# Side-chain preferences of a minibinder against a DUF4327 protein

The binder covers a surface of helices and loops on a DUF4327 domain-containing protein from Cyanobacteriota. On this surface, a patch of aromatic and other nonpolar side chains adjoins an acidic helix face and a loop of leucines and charged residues. The binder is a 73-residue helical miniprotein. All structures and binding outcomes here are computed predictions, not measurements.

Target sequence: MAPSTSTVQYSIEFIKEEARTLVKNGFVGRQQPIYTLCQYIPAREWAVVESELEKYDFLLRDRIVDLMGREDWGND

Starting binder: SLLSDAARQRVIIRIFRQMMAAIERLEREVGRPSPAQQRRALEPIVERAARESPEVGEIARRAKRRMVYRKGQ

Predicted complex (target, then binder):
């Protein structure tokens, strides 16, 4: 039985937030293709992430900004 | 015959970069290429990958699908 403290919840919202964090910390750029995230995700996790992206019809050549959206979602 | 996790990750990235370069070249030549044109431009990359090994070929076929295929095509 594996510990459950990991960040293995691969919802599309989690993936978007991870992408935002990577951009904020300077690891990837908003104009870079989504597949660049593969470098920061272990291979076993990447397969799950890729499946979730496919579910929401993201292409791996789409820009990271297309995945994460605007960094700032105001009330208006 | 099977790649380690790290080696597999490197192959995936290499193939994505090759496919992105091919799509960018196609865009310079055609403007807004159709999905069919994009898929055709990626076929030589898949063929080369399959010549490397069945596993690399599988990675490339999956990458081609994930690079250009949207639902409803």
């Amino acid at each position: 039985m594996a510990p459950s403290t990991s960040t293995v919840q691969y919802s599309i919202e989690f993936i978007k937030e991870e992408a935002r964090t990577l951009v904020k910390n300077g690891f990837v750029g908003r104009q870079q293709p989504i597949y660049t995230l593969c470098q920061y995700i272990p291979a076993r996790e990447w397969a799950v992430v890729e499946s979730e992206l496919e579910k929401y019809d993201f292409l791996l050549r789409d820009r990271i900004v297309d995945l994460m959206g605007r960094e700032d979602w105001g009330n208006d | 015959s099977l790649l380690s996790d790290a080696a597999r990750q490197r192959v995936i990235i290499r193939i994505f970069r090759q496919m992105m370069a091919a799509i960018e070249r196609l865009e310079r030549e055609v403007g807004r290429p159709s999905p069919a044109q994009q898929r055709r431009a990626l076929e030589p990359i898949v063929e080369r990958a399959a010549r490397e090994s069945p596993e690399v070929g599988e990675i490339a076929r999956r990458a081609k699908r994930r690079m250009v295929y949207r639902k409803g095509q």

Each variant changes binder residues in the running best, initially the starting design.

## The first helix and the terminal loop

The first variant has leucine in place of Ile13, valine in place of Phe16 and lysine in place of Arg70. Ile13 rests on target Cys38 and Gln39, Phe16 on target Tyr35 and Leu60, and Arg70 engages target Asp57, Leu59 and Asp62. For this binder, the combination is predicted to be about binding-neutral. Val16 loses target Leu60, but Leu13 keeps both partners and Lys70 forms a salt bridge with target Asp57, which may compensate.

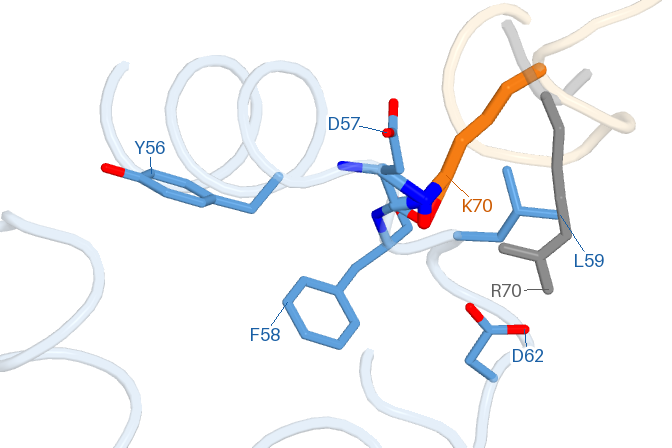
Lysine (orange) in place of Arg70 (gray), with target residues including Asp57, Leu59 and Asp62 in blue. Throughout, dashed lines are the polar contacts of just the one model drawn; the text goes by what most predictions agree on, which may be fewer bonds.

The next change is leucine in place of Gln9, whose amide hydrogen-bonds to the target backbone at Cys38 and Ile41. Under it, the interface is expected to become weaker. Leu9 only leans on target Ala43, and its inability to make those hydrogen bonds is the likely cost.

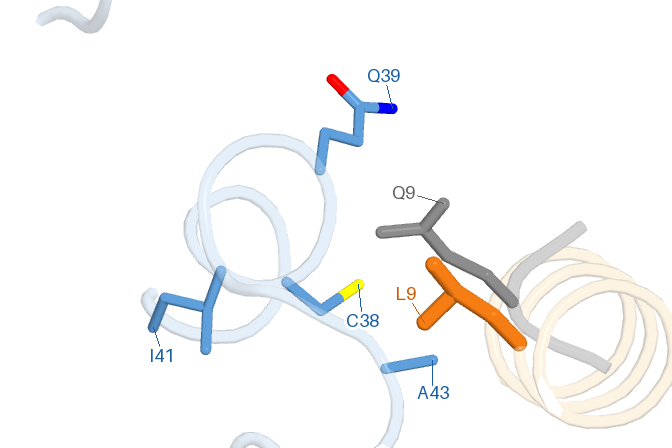
Leucine in place of Gln9, with target Cys38, Ile41 and Ala43.

Aspartate in place of the same Gln9 comes with valine in place of Phe16 and isoleucine in place of Val68, which grazes target Leu59. This variant is predicted to perform far worse than the running best. No reliable complex emerges, so contacts cannot apportion the loss, although aspartate lacks glutamine's reach and hydrogen-bond donor.

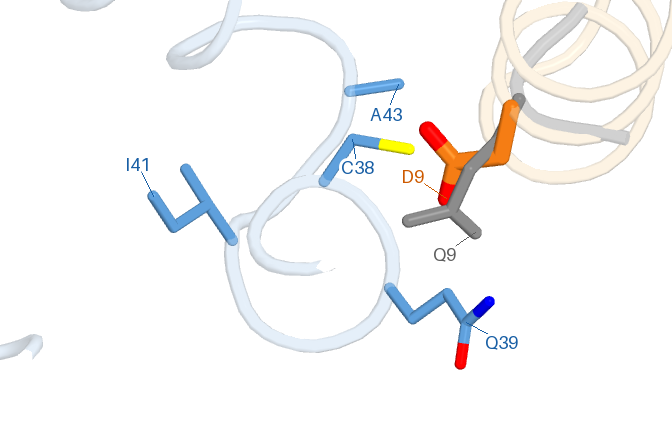
Aspartate in place of Gln9, with target Cys38, Gln39 and Ile41.

## The third helix and the acidic face

Another variant has alanine in place of Arg62, proline in place of Arg66 and arginine in place of Lys71. Both original arginines pair with target Glu50, and Arg66 also lies along target Glu54 and Leu60, hydrogen-bonding to the backbone of Phe58 and Leu60. Lys71 bonds to target Glu54, Lys55 and Asp57. When these changes are introduced, predicted binding is greatly weakened. The binder's placement becomes uncertain; lost charge and proline's disruption of the helix are both plausible causes.

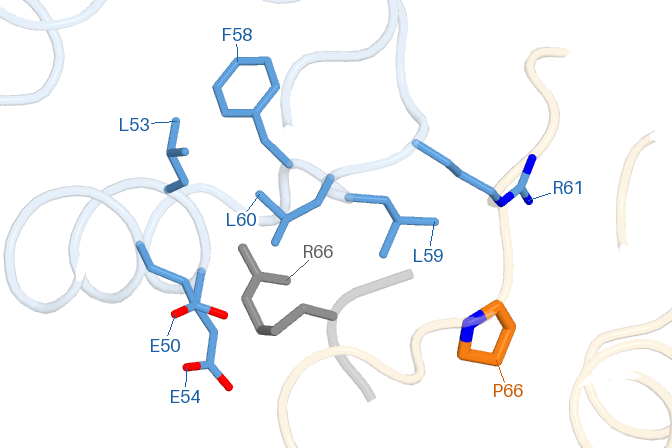
Proline in place of Arg66, superimposed on the earlier pose, with target Glu50, Glu54 and Leu60.

Valine in place of Phe16 and lysine in place of Arg66 alter two residues that meet on target Leu60. The modelled complex binds less tightly than the running best. Val16 reaches only target Tyr35, while Lys66 moves the salt bridge to target Glu54 and loses the bond to Phe58. Thinner packing around target Leu60 may be responsible.

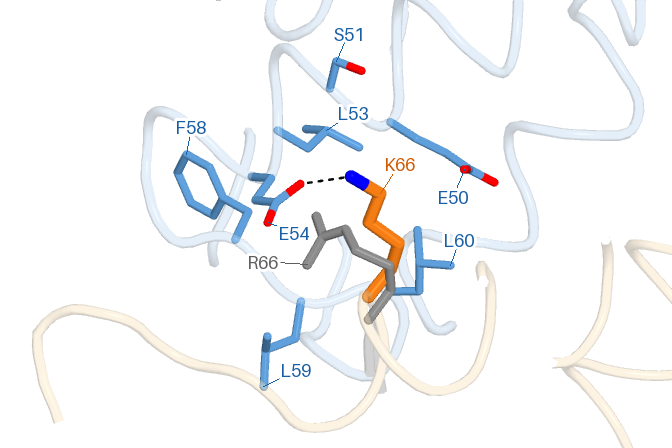
Lysine in place of Arg66, with target Glu50, Glu54, Phe58 and Leu60.

Tryptophan in place of Arg66 accompanies glutamine in place of both Ile23 and Glu27, which skirt target Arg61. For this binder, the set is predicted to hinder binding severely. With no dependable structure, a poor fit of the bulky indole remains conjecture.

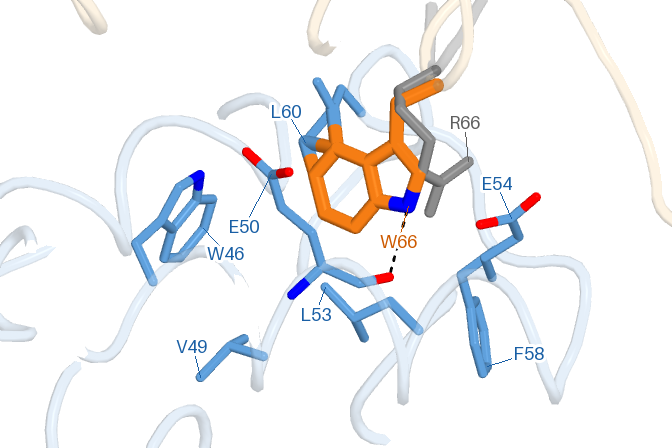
Tryptophan in place of Arg66, with target Trp46, Glu50, Glu54 and Leu60.

## The aromatic patch and the loops beside it

Glutamate in place of Arg17, which lies against target Tyr35, is paired with histidine in place of Gly72, which has no lasting contact. Under these changes, the interface is expected to become stronger, and the variant becomes the running best. Neither new side chain engages the target much, but binder Ile12 and Phe16 now reach target Trp46, and binder Met67 reaches target Tyr35. The benefit seems indirect and cannot be assigned to either change.

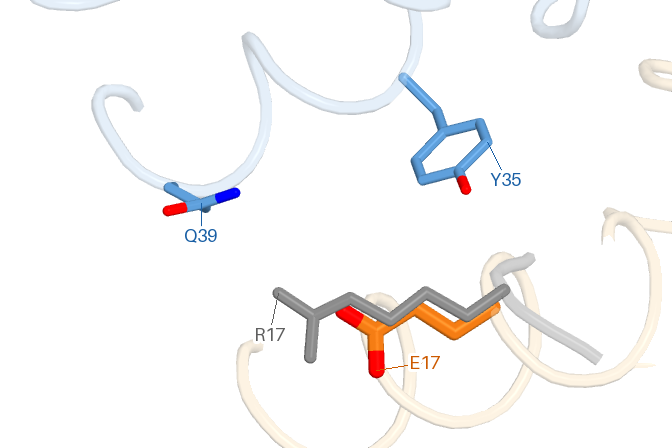
Glutamate in place of Arg17, with target Tyr35 and Gln39.

Next come tyrosine in place of Arg8, glutamate in place of Ile12 and isoleucine in place of Phe16. Arg8 touches target Ala43, Ile12 covers target Cys38 and Trp46, and Phe16 spans target Tyr35, Trp46 and Leu60. The variant is predicted to perform worse than the running best. Tyr8 disengages and Ile16 keeps only target Tyr35. Glu12 hydrogen-bonds to target Trp46 but sits near target Glu50, so repulsion probably adds to the lost packing.

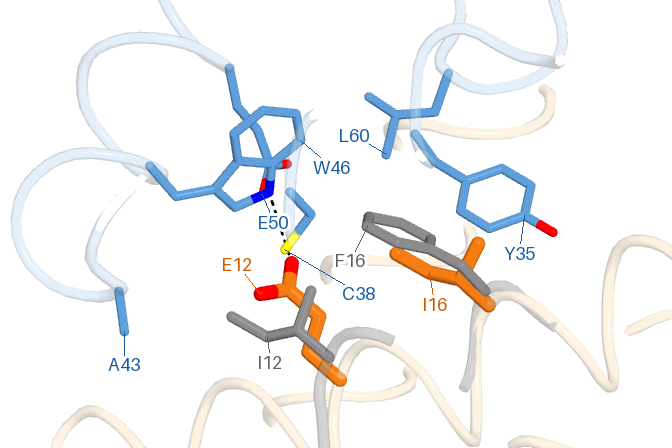
Isoleucine in place of Phe16 and glutamate in place of Ile12, with target Tyr35, Trp46 and Glu50.

Phenylalanine in place of Gln38, a hydrogen-bond partner of target Arg61, joins methionine in place of Arg70 and leucine in place of Lys71, both bonded to target Asp57 and nearby residues. When these enter the running best, computed binding is greatly weakened. No credible arrangement is found, perhaps because none of the new side chains can reproduce the polar bonds.

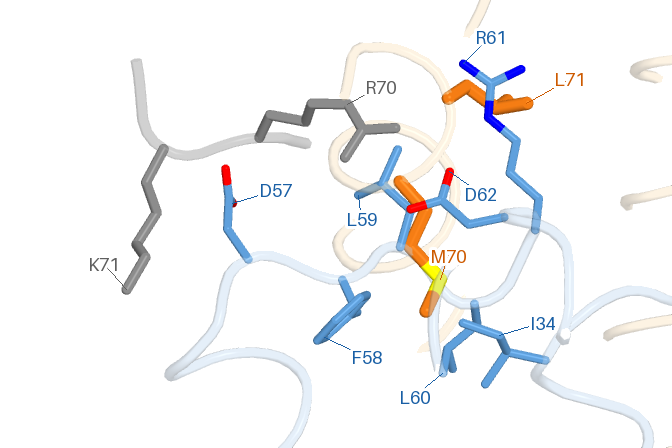
Methionine in place of Arg70 and leucine in place of Lys71, superimposed on the earlier pose, with target Asp57, Leu59 and Asp62.

Arginine in place of Ile12 alters only the side chain over target Cys38 and Trp46. The complex is predicted to bind far more tightly than the running best, and the change is carried forward. Arg12 keeps both contacts, while binder Gln9 gains target Pro42 and Ala43 and binder Phe16 gains target Cys38. Arginine's long hydrocarbon stem probably preserves the packing while its charge suits nearby target Glu50, the neighbor that Glu12 appears to repel.

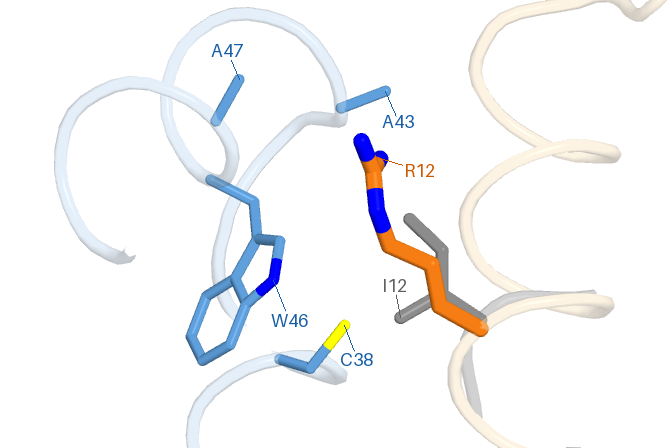
Arginine in place of Ile12, with target Cys38, Ala43 and Trp46.

Leucine in place of Gln9 returns, with tyrosine in place of Met67 and histidine in place of Arg70. Gln9 and Arg70 bond to the target backbone, and Met67 nestles among target Tyr35, Leu60 and Arg61. For this binder, the combination is expected to hinder binding severely. The geometry is too uncertain to read, though Leu9 is already unfavorable alone.

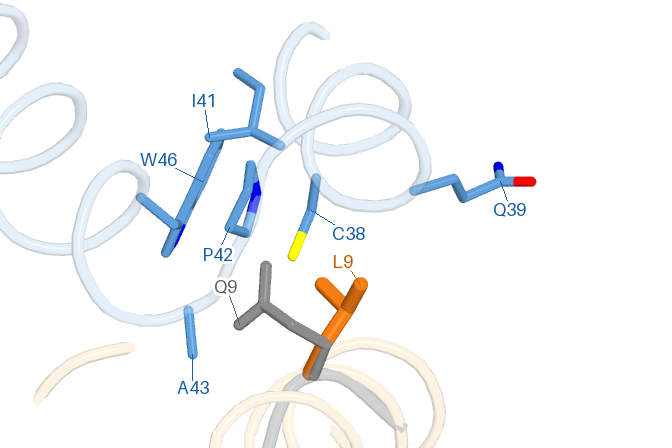
Leucine in place of Gln9, superimposed on the earlier pose, with target Cys38, Ile41 and Pro42.

Arginine in place of Tyr69 changes a residue that only brushes target Asp57 and Leu59. Under this change, the modelled interface becomes neither appreciably stronger nor weaker, and Tyr69 stays. Arg69 forms salt bridges with target Asp57 and Asp62, but binder Arg70 loses its bond to target Asp57, and binder Arg62 loses contacts with target Glu50 and Ser51. Gains and losses may cancel.

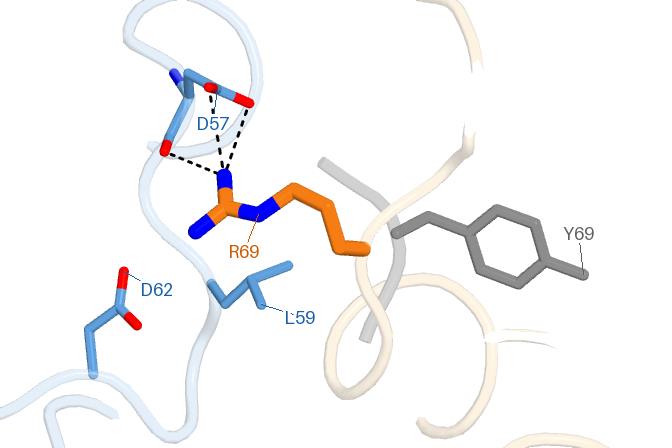
Arginine in place of Tyr69, with target Asp57, Leu59 and Asp62.

Isoleucine in place of the backbone-bonding Gln9 is combined with tryptophan in place of Glu17 and glutamine in place of His72, marginal neighbors of target Tyr35 and Asp57 respectively. The variant is predicted to perform far worse than the running best. It yields no trustworthy structure, but the result fits the other losses of the Gln9 amide.

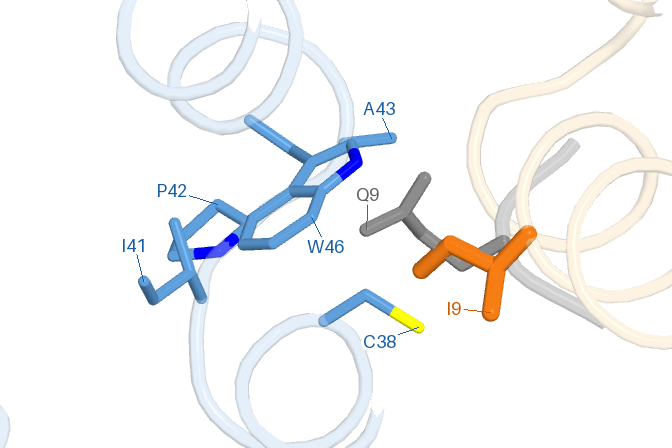
Isoleucine in place of Gln9, with target Cys38, Ile41 and Ala43.

## Around target Leu60 and Arg61

One variant has valine in place of Phe16, glutamate in place of Gln38 and tryptophan in place of the peripheral Tyr69. Phe16 now touches target Tyr35, Cys38, Trp46 and Leu60, and Gln38 bonds to target Arg61. When these changes are introduced, predicted binding is greatly weakened. Val16 retains only target Tyr35, and Trp69 stays peripheral. A salt bridge from Glu38 to target Arg61 apparently cannot offset the lost packing.

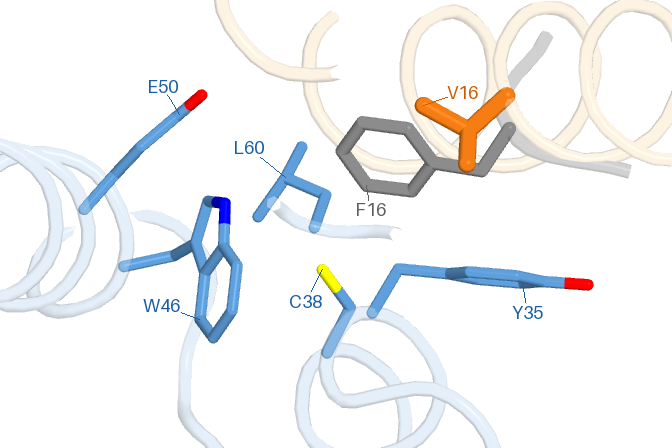
Valine in place of Phe16, with target Tyr35, Cys38, Trp46 and Leu60.

Valine in place of Phe16 and glutamate in place of Gln38 then appear with Tyr69 retained. The modelled complex binds far less tightly than the running best, so the loss does not require Trp69. Val16 and Glu38 make the same contacts as in the preceding variant. The missing ring is a plausible cause, but Val16 is tolerated in the first variant, so either its cost depends on its surroundings or Glu38 contributes.

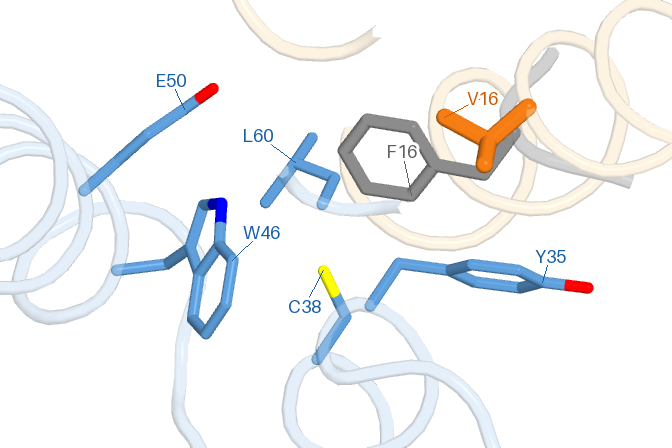
Valine in place of Phe16, with target Tyr35, Trp46, Glu50 and Leu60.

Valine in place of Arg70 isolates the residue that bonds to target Asp57, rests on Leu59 and pairs with Asp62. For this binder, the change is predicted to hinder binding. Val70 makes no persistent contact, presumably being too short and nonpolar for this acidic loop.

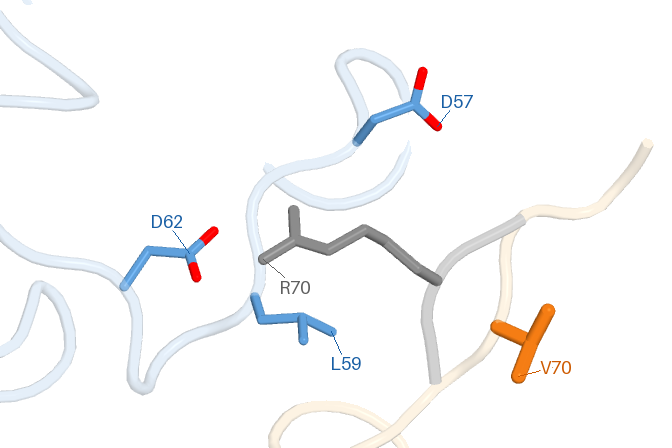
Valine in place of Arg70, with target Asp57, Leu59 and Asp62.

Glycine in place of Gln38 and valine in place of Met67 alter two partners of target Arg61, with Met67 also covering target Tyr35 and Leu60. Under these changes, the interface is expected to become much weaker. Gly38 loses contact, Val67 keeps only the main-chain bond to target Arg61, and binder Phe16 slips from target Cys38 and Trp46. Either shortened side chain could loosen this region.

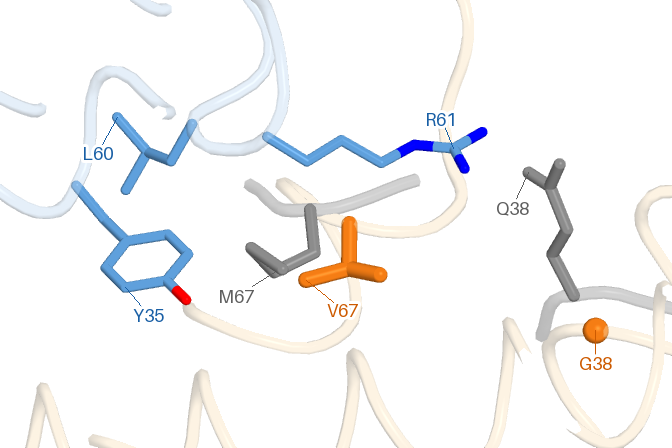
Valine in place of Met67 and glycine in place of Gln38, with target Tyr35, Leu60 and Arg61.

## From the acidic face to target Tyr35

Tyrosine in place of both Arg66 and Arg70 changes the side chain along target Glu50, Glu54 and Leu60 and the one paired with target Asp62. The variant is predicted to perform on par with the running best and is not kept. Tyr66 preserves the packing and the main-chain bond to target Leu60, whereas Tyr70 disengages. Since lost contact is costly with Val70, Tyr66 may be compensating.

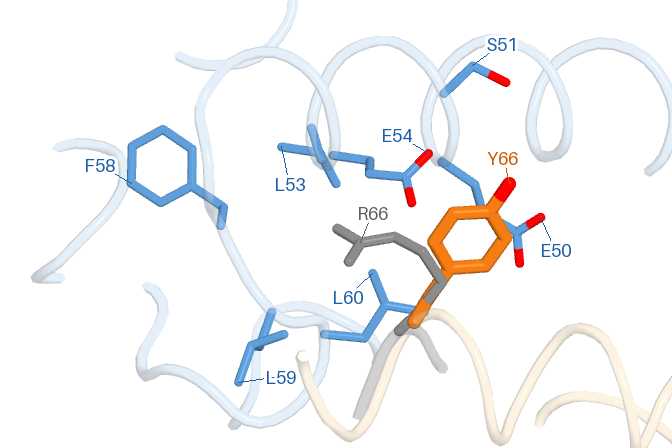
Tyrosine in place of Arg66, with target Glu50, Glu54 and Leu60.

Tyrosine in place of Arg66 also appears with phenylalanine in place of Ile13, which touches target Cys38 and Gln39, and alanine in place of Arg39, which has no stable target partner. When these are introduced, predicted binding is improved, giving a new running best. Phe13 extends onto target Tyr35 and Thr36, Tyr66 packs as before, and Ala39 stays clear. Binder Asp5 gains contacts with target Pro42 and Ala43. Broader aromatic coverage is a likely reason, though no change is isolated.

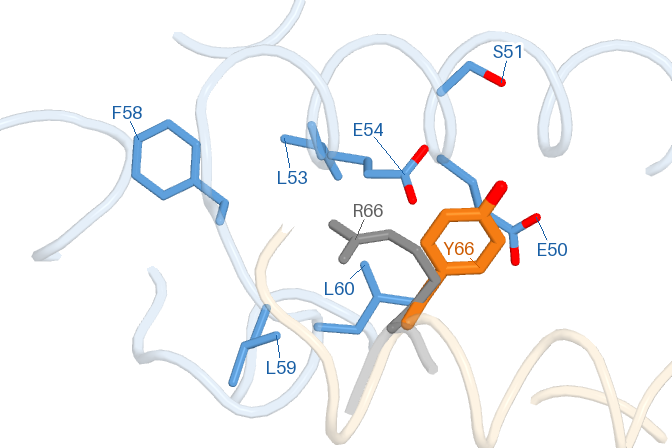
Tyrosine in place of Arg66, with target Glu50, Glu54, Phe58 and Leu60.

## The whole interface

This last variant is the best overall and is predicted to bind far better than the start. It carries forward Arg12, Phe13, Glu17, Ala39, Tyr66 and His72.

Final binder: SLLSDAARQRVRFRIFEQMMAAIERLEREVGRPSPAQQARALEPIVERAARESPEVGEIARRAKRYMVYRKHQ

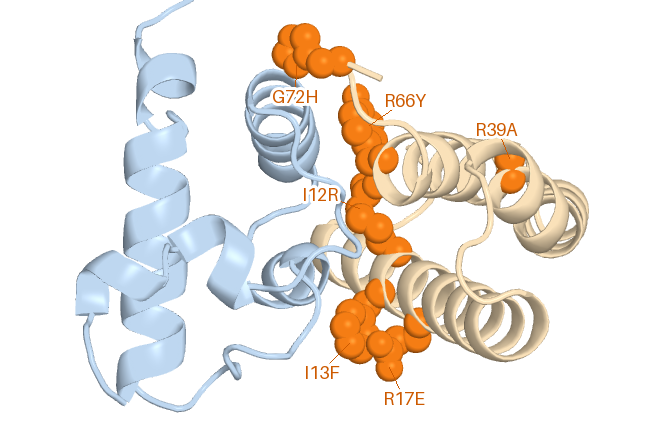
The final complex, with the target pale blue, the binder pale orange and side chains that differ from the start as orange spheres.

On the binder's first helix, the predictions favor glutamine at position 9 to hydrogen-bond to the target backbone, and aromatic rings at 13 and 16 to cover the patch around target Tyr35. The clearest single gain is arginine at 12, which lies on target Trp46 and, in the final complex, pairs with target Glu50. Elsewhere they favor glutamine at 38 and methionine at 67 against target Arg61, tyrosine or arginine at 66 along target Leu60, and a long positive side chain at 70 for the acidic loop.

They disfavor nonpolar or acidic residues at binder position 9, negative charge at 12, proline or tryptophan at 66, and, in most settings, short branched side chains at 16, 67 and 70. The preferences at 9, 12 and 70 have support from single changes, while the rest are inferred from combinations.